Q: A glutamate sits next to a leucine on one helix of the target, offering a binder charge and nonpolar surface side by side. The protein is a FadR family transcriptional regulator from Actinomycetes.

Target sequence: MSAQQTGDGVRMPFPAGDTSPFQRTSAVSAVARRLLAELTSGGFASGTRLPAERELAATLQVSRSTLREAMAALDLLGIIEIRPGSGSYLRQPSTELLSQALQWGLMLGEPGTQDLVEIREHLEVLAARLAADRADAAGLDRLGAIVARMRTAGSVETFVQADLDFHLEVAALAGNTVLADLLRGVRSLLLAWFDRTLRVEGTMAATLREHEAVHEAIRDGDPDRAERSMQALMDAADLRLAESLGSG

Starting nanobody: QVQLQESGGGLVQAGGSLRLSCAASGRTSSIKAMGWFRQAPGKEREFVAAIKLSGGSTYDADSVKGRFAISRDNAKNTVYLQMNSLKPEDTAVYYCAAAREDLNPYLIIWYVYWGQGTQVTVSS

Here is the predicted structure of the unmutated complex.
């Protein structure tokens, strides 16, 4: 790779010793995409150790700094794990990549917030329906215990944690590991989201009643009612979020 | 700590044959696979053929299947690429490469030792 990678000094008033920041970002993205394609095409086991950074840079004919930045991006996305002093390791290909991308997009802000909420709703509604068909007695007991924690919560923080645990448990009781993985990833997005919108007084009692309706439907083994109750819960949450964001 | 030396390149007419050799020296006990890649001007290195050293399984790119054959000399840590029915599009610098893993011999990222390359030119 050449330090004069581009003649694109037109946006930089100062001489650069290598590519401009914009050009380097493009090279990093190209390397990251190349590595992603290679790593996802091979069916490698989680924990497979990658060649050293220096070796990979030479093999791919890129600078060490460019490769390091590409590897850091893959680490952030959860595709690899960089262990300082030990090397870089492949993480298991799973729906975790999708959930990390969703989390990253929400943290960087709008314009995808309403689209993300929409898809989350469909997944939660499906999870409730499946849970009503598939939950066992132990799972129903765990879900009931979570609702009791919501009912007796002494703070917004403990209520929110129980709320998130409720949705995670419903996803687990749905008996579909892909669905559970996707919704587990959304859990951290829900915490950031609630942190922006929480603190509306009176909301916890209404939210509790909405969760109780879902729990009752699942306990009764009624998939149609579980679906409708979760949809109502999601609709109510959407209204609260929209009012928090200026009714927009 | 592993050195790879290619030989056997040159100019040949279309339809002809060449045999490339690659000798490995140094700490060769760490090598689990050896292979050939090629690079035409302005293009990325592309996979040609590979052999796993512990089982002798061979792998080749679709573009050379039936025309190229990789083989090895166990006693000498040497691999060969027999290239038959050569075409002008086979013109490239051919690189020998070696990997410490044999997880997927098609994938360039596992090859960490490289030779300096040998030119193969196929005239029409």
């Amino acid at each position: 790779m050449s330090a004069q990678q581009t003649g694109d000094g037109v946006r930089m008033p100062f001489p650069a010793g290598d590519t401009s920041p914009f050009q380097r970002t493009s090279a990093v993205s190209a390397v990251a995409r190349r590595l992603l394609a290679e790593l996802t095409s091979g069916g490698f086991a989680s924990g497979t150790r990658l060649p050293a950074e220096r070796e990979l840079a030479a093999t791919l004919q890129v600078s060490r700094s460019t490769l390091r930045e590409a590897m850091a991006a893959l680490d952030l996305l959860g595709i690899i794990e960089i262990r300082p002093g030990s090397g870089s390791y492949l993480r298991q290909p799973s729906t975790e990549l999708l959930s990390q991308a969703l989390q990253w997009g929400l943290m960087l802000g709008e314009p995808g917030t309403q689209d993300l909420v929409e898809i989350r709703e469909h997944l939660e509604v499906l999870a409730a329906r499946l849970a009503a068909d598939r939950a066992d007695a132990a799972g129903l007991d765990r879900l009931g215990a979570i609702v009791a924690r919501m009912r007796t919560a002494g703070s917004v923080e403990t209520f929110v944690q129980a709320d998130l645990d409720f949705h995670l448990e419903v996803a687990a009781l749905a008996g579909n590991t892909v669905l559970a993985d996707l919704l587990r990833g959304v859990r951290s997005l829900l915490l950031a989201w609630f942190d922006r919108t929480l603190r509306v007084e009176g909301t916890m009692a209404a939210t509790l009643r909405e969760h109780e309706a879902v729990h009752e439907a699942i306990r009764d083994g009624d998939p149609d009612r579980a679906e409708r109750s979760m949809q109502a819960l999601m609709d109510a949450a959407d209204l609260r979020l929209a009012e928090s964001l200026g009714s927009g | 700590q592993v050195q790879l030396q290619e030989s056997g390149g040159g100019l040949v007419q279309a339809g002809g044959s060449l045999r490339l050799s690659c000798a490995a020296s140094g700490r060769t006990s760490s090598i689990k696979a050896m292979g050939w890649f090629r690079q035409a001007p302005g293009k990325e290195r592309e996979f040609v053929a590979a052999i796993k050293l512990s089982g002798g399984s061979t792998y080749d790119a679709d573009s050379v299947k039936g025309r190229f054959a990789i083989s090895r000399d166990n006693a000498k840590n040497t691999v060969y690429l027999q290239m038959n029915s050569l075409k002008p599009e086979d013109t490239a610098v051919y690189y020998c490469a070696a990997a410490r893993e044999d997880l997927n011999p098609y994938l360039i990222i596992w090859y960490v030792y490289w030779g300096q390359g040998t030119q193969v030119t196929v005239s029409s």

How does the nanobody meet it, numbering each chain sequentially?

A: Mostly through CDR3, which lies against that glutamate, Glu38, and the target's Leu39, Phe44, Pro51 and Thr59, among others. Binder Arg100 and Glu44 form salt bridges with target Glu55 and Arg34, respectively. All structures and binding effects here are computed predictions, not measurements.

Q: In what direction, if any, would changing the binder's Arg100 to Lys and Trp110 to Met move binding?

A: Downward, by prediction, so the start remains the working design. Besides the Arg100 salt bridge, this CDR3 pair supplies a broad ring, Trp110, against target Phe44, Thr48, Leu50 and Pro51. The variant has no reliable pose. Lysine's shorter reach or methionine's smaller surface could be responsible.

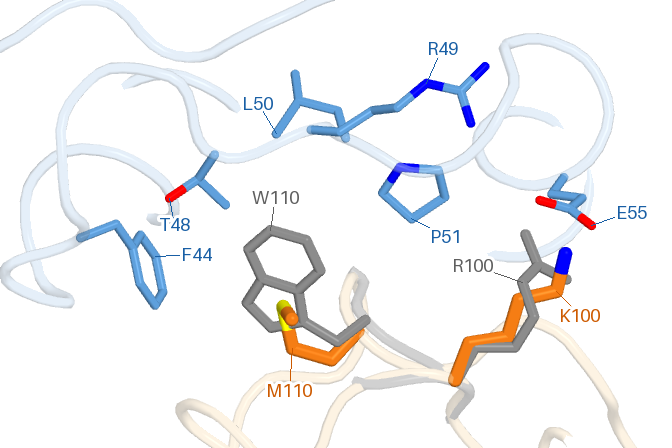
Arg100 to Lys and Trp110 to Met, overlaid on the earlier pose near target Phe44, Pro51 and Glu55, with old side chains gray, new ones orange and target residues blue. Only one of the repeated predictions is pictured each time, with dashes for its possible hydrogen bonds; some don't hold up in repeat predictions, and the text doesn't count them.

Q: How would binding shift if CDR3 took on Tyr106 to Arg?

A: It is predicted to strengthen, and this becomes the working design. Neither residue holds a steady target contact. Binder Arg45, in the framework, gains a hydrogen bond to the backbone of target Thr59, so the effect may be indirect.

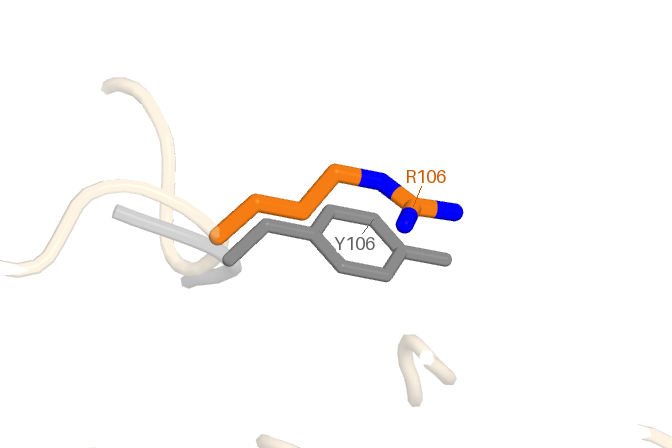
Tyr106 to Arg, with no target residue close enough to draw.

Q: How does a variant with Ile109 to Asn and Trp110 to Tyr compare with the working design?

A: Its predicted affinity falls far short. In the working design, Ile109 rests against target Glu38, Leu39 and Leu56, while Trp110 covers its patch and reaches target Leu90. No dependable pose emerges. A polar amide and a smaller ring plausibly suit these largely nonpolar surfaces poorly.

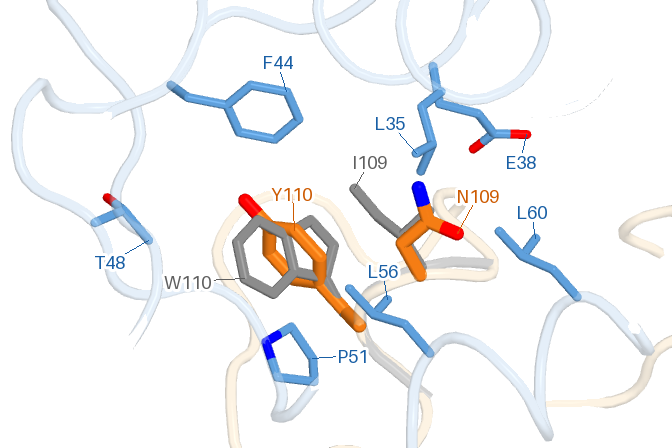
Ile109 to Asn and Trp110 to Tyr, overlaid on the earlier pose near target Glu38, Phe44, Pro51 and Leu56.

Q: Is Ile109 to Leu with Tyr111 to Leu better, worse or the same?

A: Much worse, as modelled, with no trustworthy pose. Leucine keeps position 109 hydrophobic but branches differently, which may spoil the fit. Tyr111 bonds to target Thr59 through backbone, though its ring could help shape CDR3. The two effects cannot be separated.

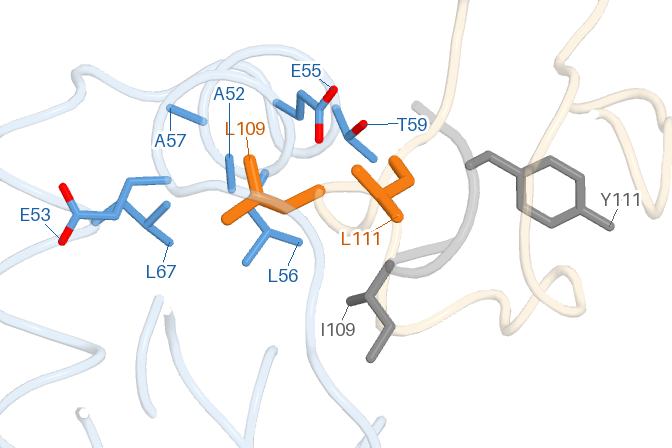
Ile109 to Leu and Tyr111 to Leu, overlaid on the earlier pose near target Glu55, Leu56 and Thr59.

Q: Does Ile108 to Ala make this a weaker binder?

A: Yes, far weaker in the prediction. Ile108 leans on target Thr59, and with alanine the complex cannot be placed with confidence. A lone methyl group probably leaves too much space unfilled.

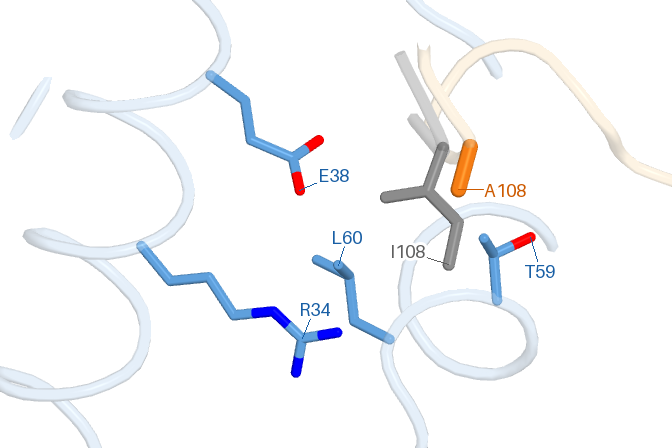
Ile108 to Ala near target Glu38, Thr59 and Leu60.

Q: Does Lys52 to Arg in CDR2, with Arg106 back to Tyr, undermine what the working design does well?

A: Yes, predicted binding drops sharply. Neither position has a lasting target contact before or after, but binder Arg45 loses its bond to the target's Thr59 backbone. That fits an indirect role for Arg106, although Arg52 may share in the loss.

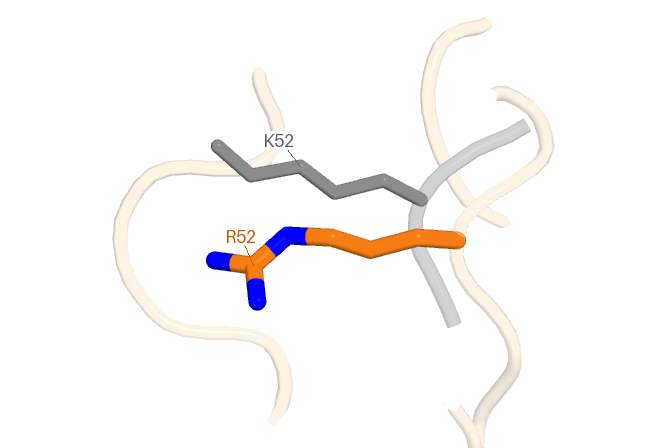
Lys52 to Arg, with no target residue near enough to show.

Q: Which way would Leu103 to Ile and Asn104 to Glu move binding?

A: Steeply downward, the predictions say. In CDR3, position 103 trades target Thr48 for Phe44, position 104 stays against Phe44, and binder Arg45 again loses its backbone bond. The altered branching may shift the loop, or the new charge may sit badly beside an aromatic ring.

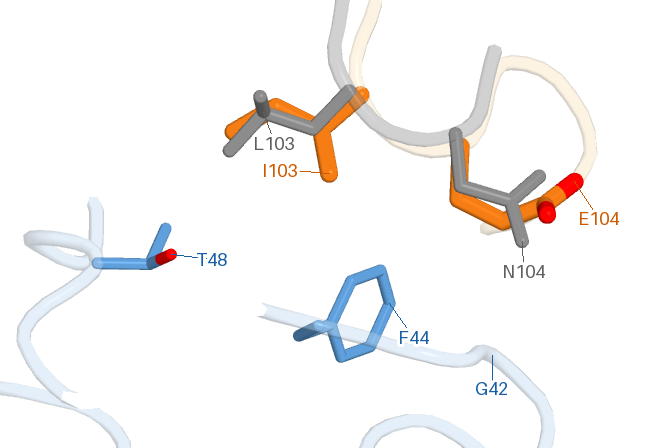
Leu103 to Ile and Asn104 to Glu near target Gly42, Phe44 and Thr48.

Q: How would binding shift with Leu107 to Met and Ile108 to Val?

A: It would likely weaken a great deal. Leu107 touches target Glu38 and Phe44, whereas methionine keeps only Glu38. Val108 still meets target Thr59 and adds a backbone hydrogen bond to Glu38, which apparently cannot offset whatever the pair costs.

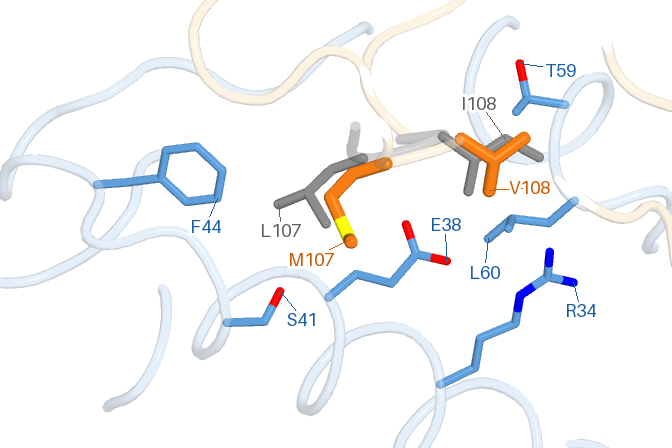
Leu107 to Met and Ile108 to Val near target Glu38, Phe44 and Thr59.

Q: How does Val112 to Trp compare with the working design?

A: It falls far short in computed affinity. Val112, in CDR3, nestles against target Pro51 and Glu55. The variant finds no convincing pose, probably because the indole is too bulky for that space.

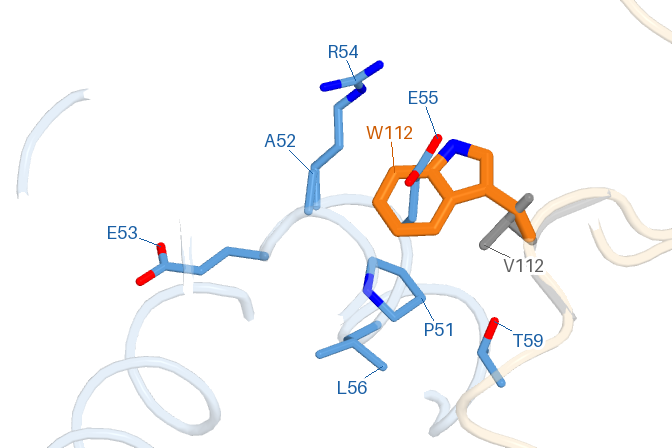
Val112 to Trp, overlaid on the earlier pose near target Pro51, Glu55 and Leu56.

Q: Is Ile109 to Tyr better, worse or the same?

A: Much worse, by prediction. Isoleucine's fit against target Glu38, Leu39 and Leu56 gives way to an uncertain pose. Together with the paired asparagine and leucine changes, this suggests that the spot selects for shape as well as hydrophobicity.

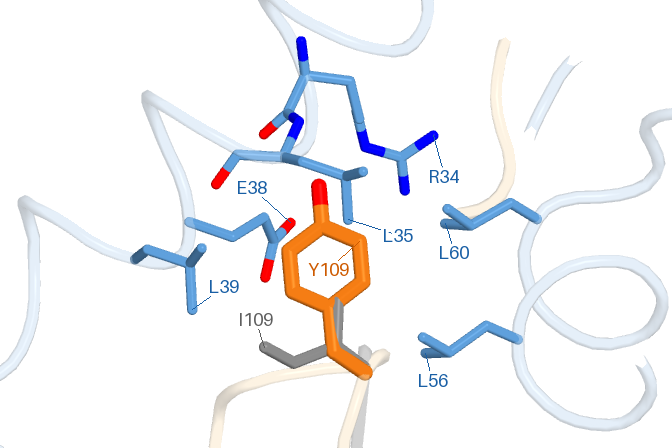
Ile109 to Tyr, overlaid on the earlier pose near target Glu38, Leu39 and Leu56.

Q: Does Ile108 to Val alone make a weaker binder?

A: Yes, it is predicted to be weaker. Valine still touches target Thr59, with one carbon fewer. The loss is milder than with alanine, so filling this space seems to matter. It is also milder than when paired with Met107, suggesting that methionine adds a cost there.

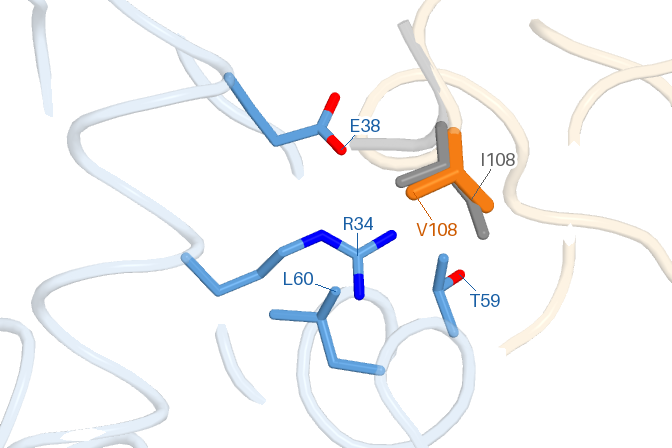
Ile108 to Val near target Glu38, Thr59 and Leu60.

Q: Do Asn104 to Asp and Val112 to Lys undermine the working design?

A: Yes, severely, as modelled. Asn104 lies against target Phe44 and Val112 against Pro51 and Glu55, but the variant has no reliable pose. Both changes put charge at packing positions, and lysine's length may outweigh any attraction to Glu55.

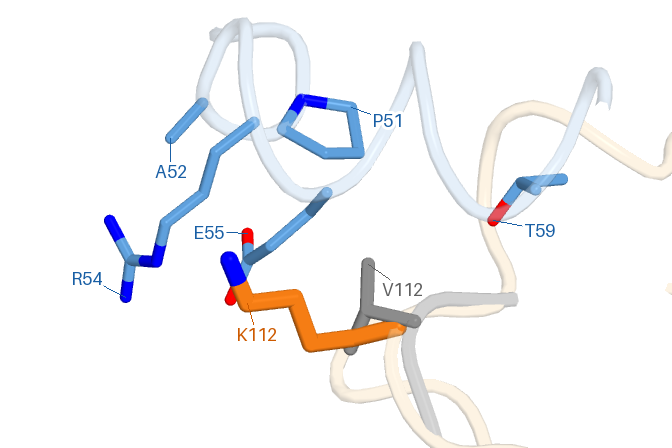
Val112 to Lys, overlaid on the earlier pose near target Pro51, Glu55 and Thr59.

Q: In what direction would Leu53 to Trp and Leu107 to Ser move binding?

A: Upward, by prediction, and both join Arg106 in the working design. Position 53, in CDR2, has no steady target contact either way. Ser107 replaces leucine's packing on target Glu38 and Phe44 with a hydrogen bond to Glu38. Binder Asn104 also gains a hydrogen bond to target Ser41, and Ile108 now reaches Glu38. A small hydroxyl group plausibly suits the carboxylate and lets the loop settle, but Trp53 may contribute too.

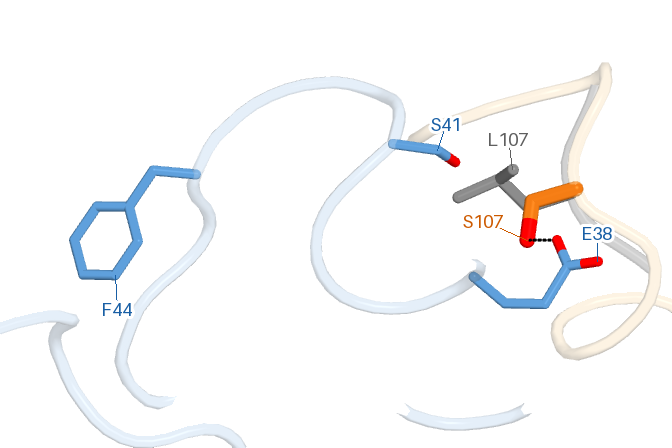
Leu107 to Ser near target Glu38, Ser41 and Phe44.

Q: How would binding shift with Ser30 to Ile in CDR1?

A: It would probably not shift, and the working design keeps serine. Neither side chain engages the target steadily, which fits the outcome.

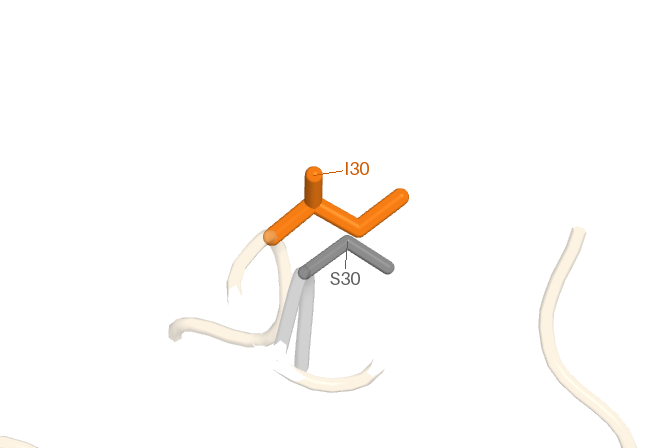
Ser30 to Ile, with no target residue within drawing range.

Q: How does Glu101 to Asp with Ser107 to Asn compare with the working design?

A: It falls short in predicted affinity. Position 101, in CDR3, makes no steady target contact in either form. Asn107 packs against target Glu38 and hydrogen-bonds to its backbone and to Ser41, replacing serine's bond to Glu38. The added contacts do not explain the decline, and either change could cause it.

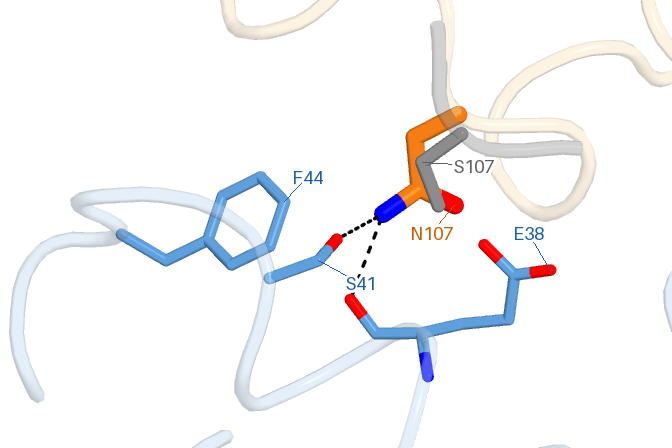
Ser107 to Asn near target Glu38, Ser41 and Phe44.

Q: Is Leu103 to Thr with Trp110 to Ile better, worse or the same?

A: Much worse, as computed, and without a dependable pose. Leu103 rests on target Thr48, and Trp110 spans Thr48, Leu50 and Pro51. Both replacements are smaller and probably leave that loop poorly covered.

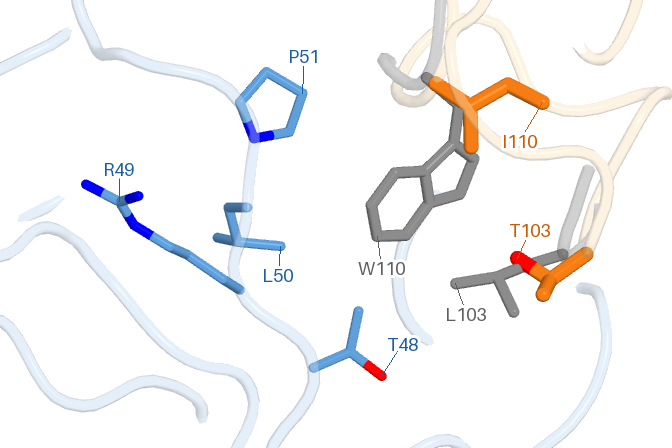
Leu103 to Thr and Trp110 to Ile, overlaid on the earlier pose near target Thr48, Leu50 and Pro51.

Q: Which design comes out best overall?

A: The one carrying Leu53 to Trp, Tyr106 to Arg and Leu107 to Ser. Its predicted binding is far better than the start's, with moderate confidence in the interface.

Final sequence: QVQLQESGGGLVQAGGSLRLSCAASGRTSSIKAMGWFRQAPGKEREFVAAIKWSGGSTYDADSVKGRFAISRDNAKNTVYLQMNSLKPEDTAVYYCAAAREDLNPRSIIWYVYWGQGTQVTVSS

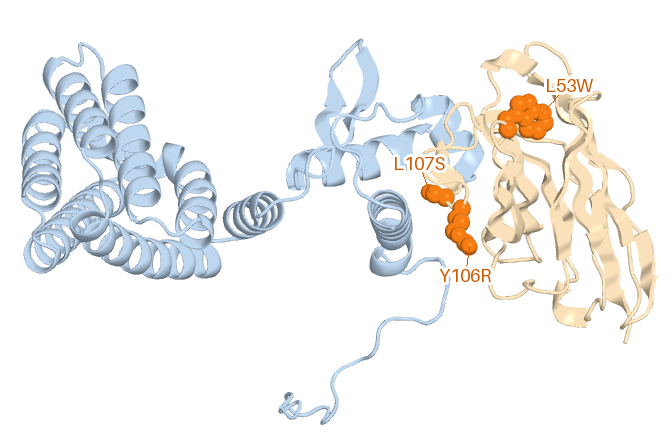
The final complex, with the target pale blue, the binder pale orange and side chains that differ from the start as orange spheres.

Q: What does this target want from a binder?

A: The predictions favor a closely fitted hydrophobic stretch in CDR3: Ile108 against target Glu38 and Thr59, Ile109 against Leu39 and Leu56, and a compact Val112 against Pro51 and Glu55. They also favor Trp110 and Leu103 over the target loop around Thr48, though those two are only ever changed alongside other residues.

Around that core, they favor polar partners: binder Ser107 for target Glu38, neutral Asn104 for Ser41, and Arg100 for Glu55. The framework adds Glu44 for target Arg34, Gln39 for Gln61, and Arg45 and Trp114 for Thr59. Arg106 appears to help without steady contact, while Trp53's share is unresolved.

They argue against shrinking binder position 108, placing a large ring at 109 or 112, and, less certainly, replacing Trp110 or adding charge at 104 or 112. Extra hydrogen bonds alone do not ensure better predicted binding.